Interface edits in an antibody Fv against a ferredoxin-type protein

The target is the 4Fe-4S ferredoxin-type domain-containing protein from Methylothermaceae: MTATGGKFARVAKIDEARCIGCARCLEACPVDAIVGAPNWMHTVIAAECIGCGLCLPPCPVACIEMLPAPESLRPQTAEERRARSEQAKARYRARRRRLEEEAARHRARLEAKKAALKRRRAV

The starting Fv, with heavy (HC) and light (LC) chains each numbered sequentially, is: VH: QVQLQESGPGLVKPSETLSLTCSVSGASLSGYLWIWIRQPAGKGLEWIGRFFDSVYTDYNPSLRSRVTMSVDTSKNQFSLKLTSVTAADTAVYYCARDLDGYGGSRLFAYWGQGTLVTVSS VL: DIQMTQSPATLSASVGDRVSITCRASQSIYDNLAWYQQKPGKAPKLLIYKASTLQSGVPSRFSGSGSGSEFTLTISSLQPDDFAIYYCQQYYNNEYTFGQGTKVEIK

A model of the two together, with the target as the first chain:
Amino acid sequence: MTATGGKFARVAKIDEARCIGCARCLEACPVDAIVGAPNWMHTVIAAECIGCGLCLPPCPVACIEMLPAPESLRPQTAEERRARSEQAKARYRARRRRLEEEAARHRARLEAKKAALKRRRAV
Amino acid sequence: QVQLQESGPGLVKPSETLSLTCSVSGASLSGYLWIWIRQPAGKGLEWIGRFFDSVYTDYNPSLRSRVTMSVDTSKNQFSLKLTSVTAADTAVYYCARDLDGYGGSRLFAYWGQGTLVTVSS
Amino acid sequence: DIQMTQSPATLSASVGDRVSITCRASQSIYDNLAWYQQKPGKAPKLLIYKASTLQSGVPSRFSGSGSGSEFTLTISSLQPDDFAIYYCQQYYNNEYTFGQGTKVEIK
Repeated sequence: MTATGGKFARVAKIDEARCIGCARCLEACPVDAIVGAPNWMHTVIAAECIGCGLCLPPCPVACIEMLPAPESLRPQTAEERRARSEQAKARYRARRRRLEEEAARHRARLEAKKAALKRRRAV
Repeated sequence: QVQLQESGPGLVKPSETLSLTCSVSGASLSGYLWIWIRQPAGKGLEWIGRFFDSVYTDYNPSLRSRVTMSVDTSKNQFSLKLTSVTAADTAVYYCARDLDGYGGSRLFAYWGQGTLVTVSS
Repeated sequence: DIQMTQSPATLSASVGDRVSITCRASQSIYDNLAWYQQKPGKAPKLLIYKASTLQSGVPSRFSGSGSGSEFTLTISSLQPDDFAIYYCQQYYNNEYTFGQGTKVEIK
């Protein structure tokens, strides 16, 4: 048994040469630590990654691996660890709000289309 | 050797809250993805919720409005609360861990023994 | 959501038989499929992942094949210890979808 898997001990790394740009990894990251655009290679912002590995299964070409975090990115004190955890939690909450707002806008667009169709049919 | 064990009341009345705790030995909770899964009698498996450290918690959409998970790092335990239970929530409840925790696989290689929770008046 | 459908629901077989269980996904999941074995009163046991990779400690009579949306678990020579319920699970998306199970019984 290894007990070395503490918080912020590992980061995801995308093999950019093998990446096909499908963005499924970006969509899977709960803390928005992956950047990229459709049809472009994607990359992980190591300082923002929490090491959860949620980005690996969606990758259709399996080009993502978990590596030991560089020492410079590991928190050296309990205070640093808490601060890193709170920053990551803030990104998670912001992402949740963004996704909820996007879902709400989508529903509003569908309701507007339904209302417009009803008005046209009533003529 | 990683071991998980569920504990909690085996009988819960309808409309009340189901509460379970998973005690983990042989590994720290930190750095791994931990999951609650349930299995109604004679039926398939259904994930309930998962978490990674104190940062990421997510729930099955079908249960999200009734589920809360929490973590006690000092006891190396994580817990499940499911509110407003009905007979449909009667199931064996398992806690589990992802296969290697770091590789991102969604493979459940480490399971608790399971605990039956019956919802009955 | 990705739906996983197993067939058959129940399979009756004798010791020594070759048996196969099929799992179908509602969309391509590439090779992101796992197989589990579950015996009464026990937690599921991981057998195969990545469609065809055998988990450590699992007998070689178990094998998996397929990719995309159709997958097969094969037991080449059924043993008494293999009478159980088998589940497939996709892990391509983050919602962990299991098949409904296939019970393998003694004929």

All structures and outcomes described here are computational predictions, and none comes from an assay.

According to the structural model, HC V55W + Y56W + T57M decreases binding. In the starting design, HC V55 rests against target I50 and A88, HC Y56 lies against target P30, L54 and Y92, and the HC T57 backbone hydrogen-bonds to that same tyrosine. The variant cannot be placed reliably, perhaps because two tryptophans crowd this patch, and the starting design remains the current lead.

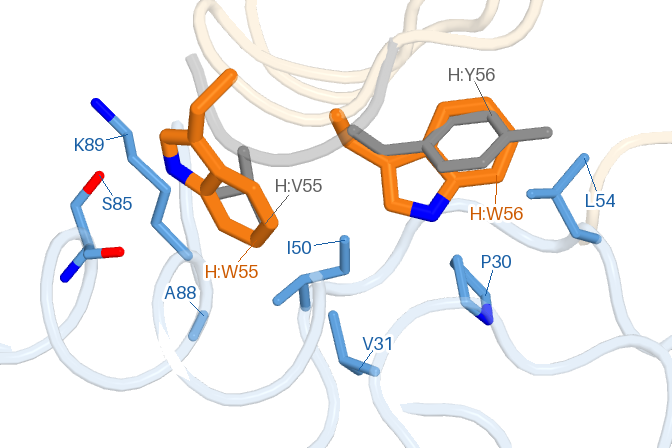
HC V55W + Y56W overlaid on the earlier pose near target P30, I50 and A88, with old side chains gray, new ones orange and target residues blue. Dashes in these pictures mark polar contacts in a single prediction; the text goes by what most predictions agree on, which may be fewer bonds.

HC D53N + G103S + L107A seems to help predicted binding, and all three edits are kept. HC D53 lay against target K7, whereas the neutral asparagine only grazes K7, F8 and I50; neither of the other new residues holds a steady contact. HC S30, Y32 and V55 gain packing with target K7, G5 and K89, respectively, while HC R106 and LC Y92 lose some. These shifts single out no one edit.

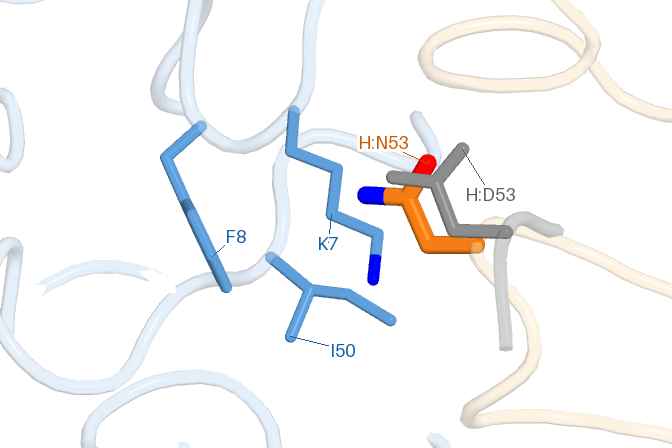
HC D53N beside target K7, F8 and I50.

With HC G31E + F52Y + Y102R, the modelled complex seems more loosely bound than the current lead. HC E31 bonds to the target backbone at G6 instead of G5, and HC Y52 adds a bond to target G51. However, HC R102 loses the tyrosine's contacts with target T4, L67 and P68 and brings positive charge near target R10, which may outweigh that gain.

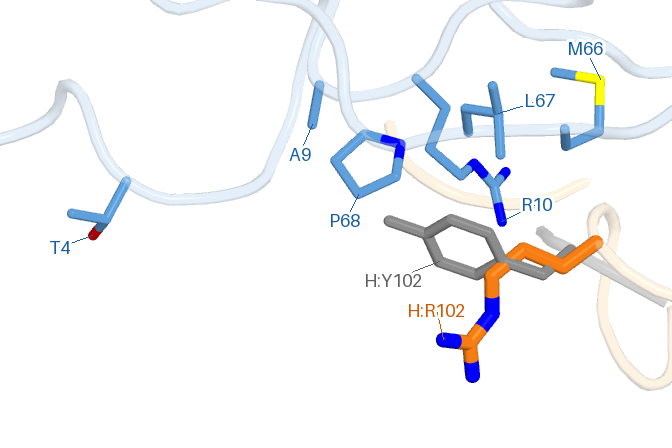
HC Y102R near target R10, M66, L67 and P68.

Carrying HC Y56H + T57H + G104L, the computed complex appears far less stable than the current lead. No dependable pose emerges. Histidine may cover target P30, L54 and Y92 less well than tyrosine, and leucine may not fit where HC G104 skimmed target L56 and P57.

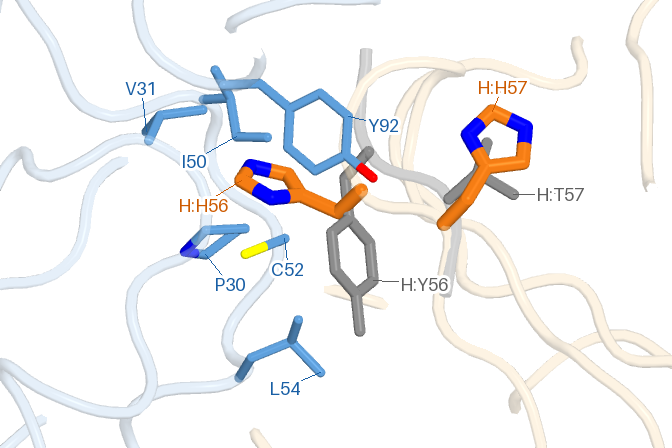
HC Y56H + T57H overlaid on the earlier pose near target P30, L54 and Y92.

The HC D100G variant is expected to bind more tightly than the current lead, and replaces it. Neither residue touches the target steadily, and two contacts disappear: HC Y32 with target G5 and HC G101 with target R10. The contacts thus leave the gain unexplained, although glycine might let CDR-H3 adopt a less strained shape.

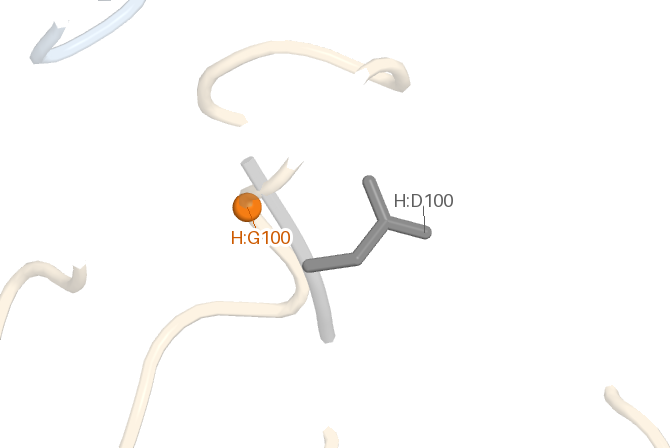
HC D100G, with no target residue close enough to be drawn.

With HC L33N + G101T + S105Y in place, the binder falls far below the current lead in predicted binding. HC L33 and S105 both met target L54, the serine also bonding backbone to backbone with target G53, while HC G101 brushed target R10 and M66. The new pose is uncertain, but a polar amide and added bulk plausibly disturb the fit around the target leucine.

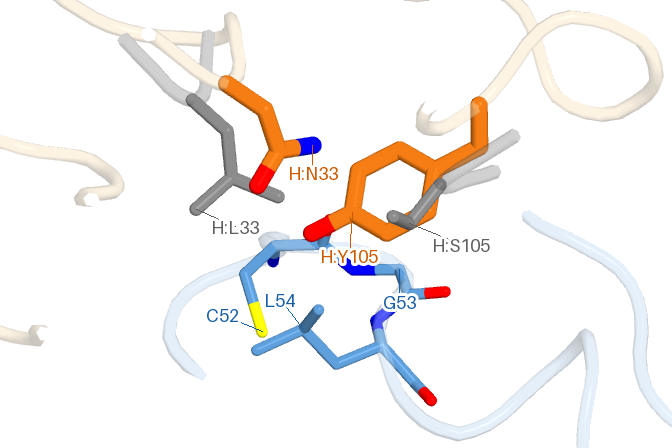
HC L33N + S105Y overlaid on the earlier pose near target C52, G53 and L54.

According to the model, HC V55D + T57I + Y102G greatly decreases binding. HC D55 trades the valine's contacts with target S85 and A88 for salt bridges to K7 and K89, and HC I57 retains the backbone bond. Glycine at HC 102 gives up the ring's packing across target R10, M66, L67 and P68, a loss the new charge pairs may be unable to repay.

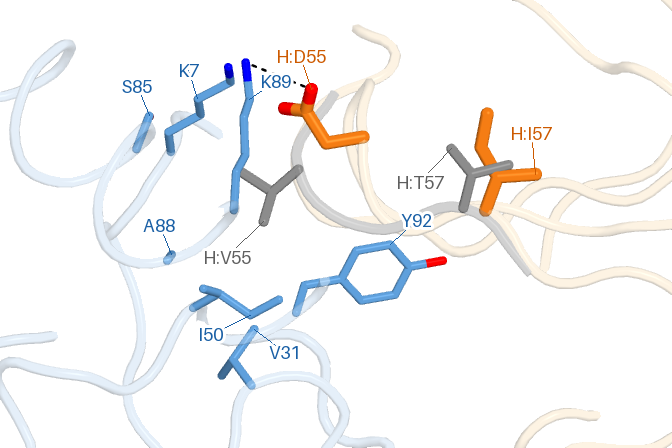
HC V55D + T57I near target K7, A88, K89 and Y92.

HC S28G + HC T57D + LC Y30R seems to hurt predicted binding. HC 28 still makes no steady contact, and HC D57 adds a hydrogen bond to target Y92. LC R30 stays against target P60 but exchanges the tyrosine's bond to target R24 for one to the C59 backbone. These changes do not clearly explain the decline.

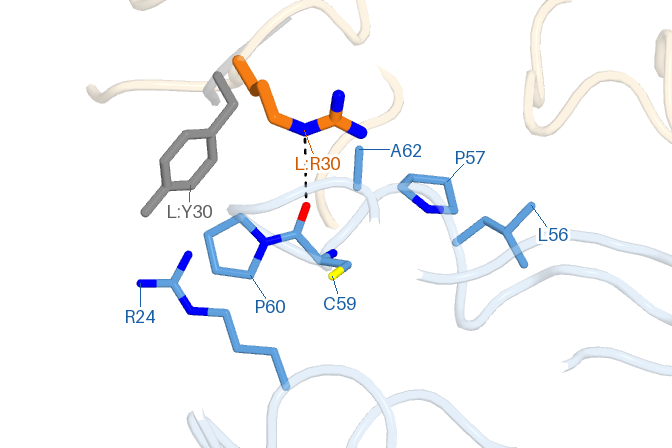
LC Y30R near target R24, C59 and P60.

With HC G31N + HC Y56F + LC Y91N, the modelled complex seems more tightly bound, and this variant becomes the current lead. HC N31 keeps the glycine's backbone bond to target R10, lies against K7 and adds hydrogen bonds to the target backbone at G6, F8 and A9. An amide, both donor and acceptor, suits such a loop. HC F56 retains the tyrosine's partners and adds the nonpolar target I50, while LC N91 has less contact with target P57. The heavy-chain gains are plausible causes, though neither is isolated.

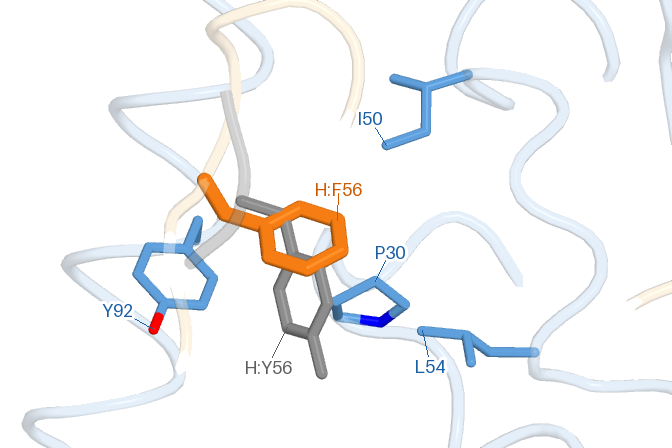
HC Y56F among target P30, I50, L54 and Y92.

Carrying HC F56N + HC Y102D + LC Y30E, the computed complex appears much less stable than the current lead. The edits remove aromatic rings from the target patches around L54, M66 and P60. No reliable pose results, and the polar replacements probably cover these largely nonpolar surfaces poorly.

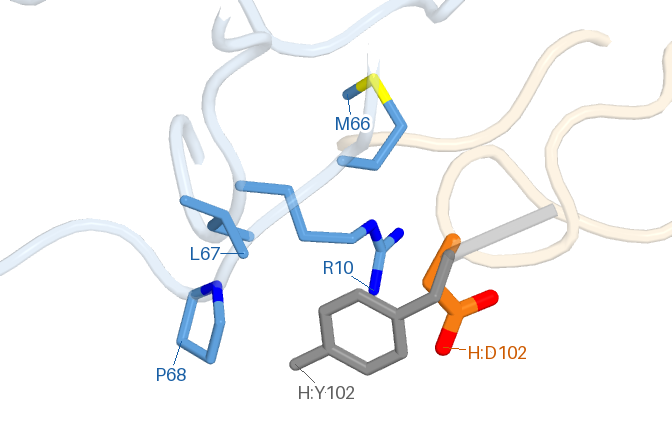
HC Y102D overlaid on the earlier pose near target R10, M66, L67 and P68.

The HC S30E + V55D + Y102Q variant is expected to bind less tightly than the current lead. HC E30 engages target K7 more closely than serine did, and HC D55 again pairs with target K7 and K89, leaving I50 and A88. HC Q102 only skims target L56 and M66. Once more, polar gains appear not to offset lost packing.

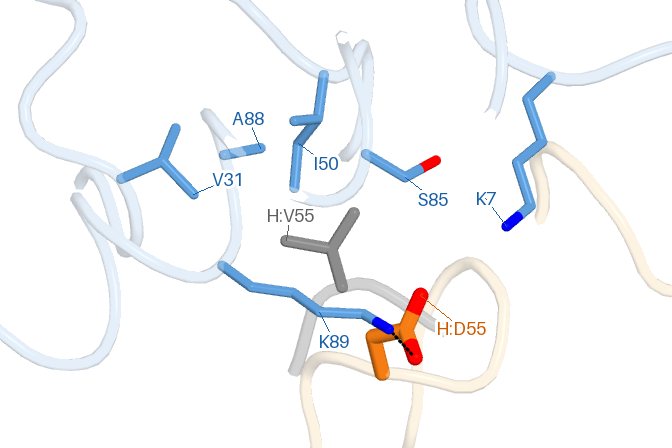
HC V55D near target K7, I50, A88 and K89.

With HC N31R + N53S + Y102G in place, the binder is predicted to underperform the current lead by a wide margin. HC S53 gains a hydrogen bond to target K7, but HC R31 abandons the asparagine's bonds and sets a like charge beside target R10. Removing the HC Y102 ring from the surface around target M66 probably compounds the cost.

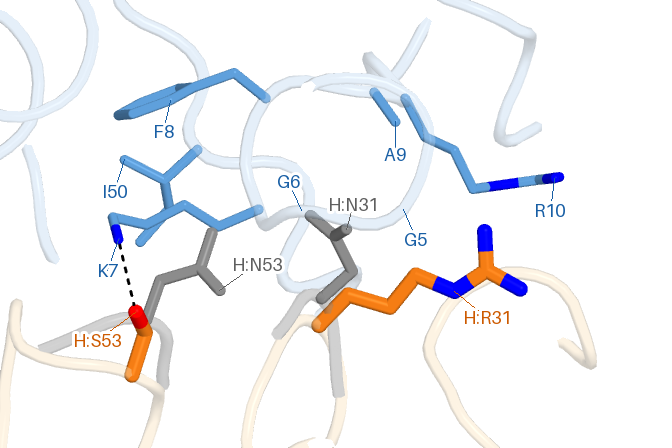
HC N31R + N53S near target G6, K7, F8, A9 and R10.

According to the model, HC T57I + HC G101S + LC N91D decreases binding. HC I57 and LC D91 keep their predecessors' contacts, while HC S101 adds hydrogen bonds to target R10 and G51. HC N31, however, loses its hold on target K7, F8 and A9, suggesting that the new bonds come at the expense of more useful contacts.

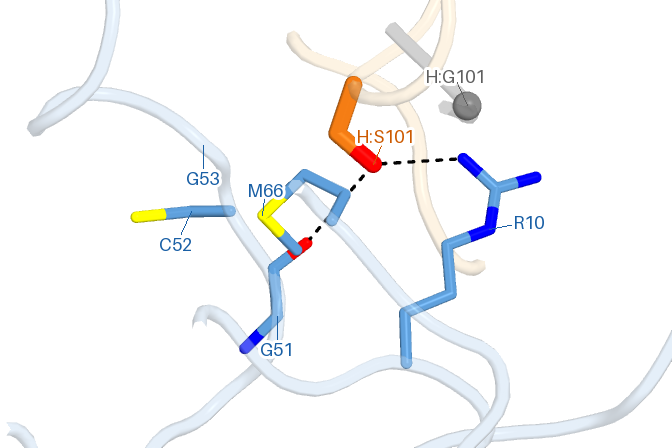
HC G101S near target R10, G51 and M66.

HC V55R + HC F56Y + LC N32A seems to hurt predicted binding severely, and the pose is unresolved. Earlier leads tolerated HC Y56, so the other edits are likelier causes. Arginine would put positive charge where valine met target K89, and alanine cannot form the asparagine's side-chain bond to the target P57 backbone.

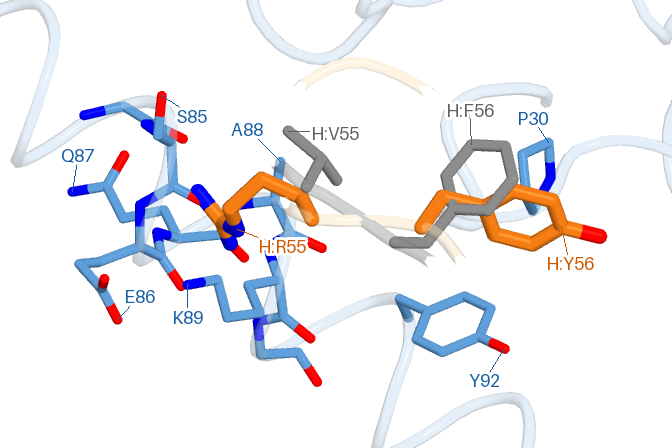
HC V55R + F56Y overlaid on the earlier pose near target P30, A88, K89 and Y92.

With LC N32H, the modelled complex seems more loosely bound than the current lead. Histidine preserves both the packing against target P57 and the bond to its backbone, so the contacts offer no explanation; the larger ring may simply fit less comfortably.

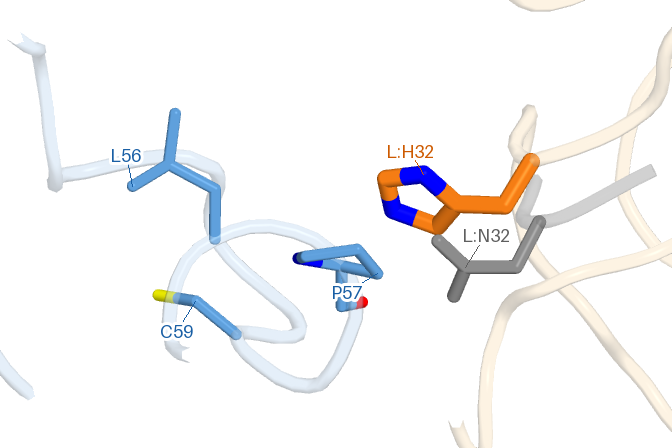
LC N32H beside target L56, P57 and C59.

The best design overall, predicted to bind far better than the start, carries HC G31N + D53N + Y56F + D100G + G103S + L107A together with LC Y91N: VH: QVQLQESGPGLVKPSETLSLTCSVSGASLSNYLWIWIRQPAGKGLEWIGRFFNSVFTDYNPSLRSRVTMSVDTSKNQFSLKLTSVTAADTAVYYCARDLGGYSGSRAFAYWGQGTLVTVSS VL: DIQMTQSPATLSASVGDRVSITCRASQSIYDNLAWYQQKPGKAPKLLIYKASTLQSGVPSRFSGSGSGSEFTLTISSLQPDDFAIYYCQQNYNNEYTFGQGTKVEIK

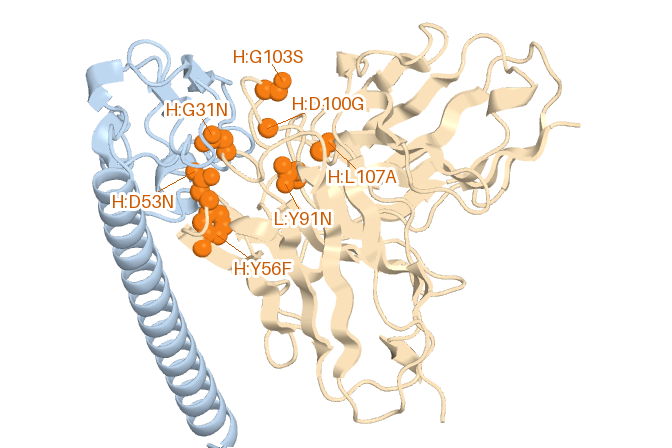
The final complex, with the target pale blue, the binder pale orange and side chains that differ from the start as orange spheres.

The predictions favor a nonpolar centre, with HC L33, F52, V55 and F56 covering the surface around target I50 and L54, and an aromatic HC Y102 spanning target R10 and M66 to P68. Around it they favor neutral hydrogen-bonding residues: asparagine at HC 31 and LC 32 for the target backbone, tyrosine at LC 30 and 92 for target R24, and HC T57 and S105 bonding through their own backbones. Glycine rather than aspartate at HC 100 is the only gain traced to a single edit.

They disfavor histidine at LC 32 and, judging from combined edits, positive charge near target R10, charged or bulky residues at HC 55, and replacement of HC T57 or Y102. Added salt bridges and hydrogen bonds do not rescue predicted binding in variants that surrender the aromatic packing at HC 102.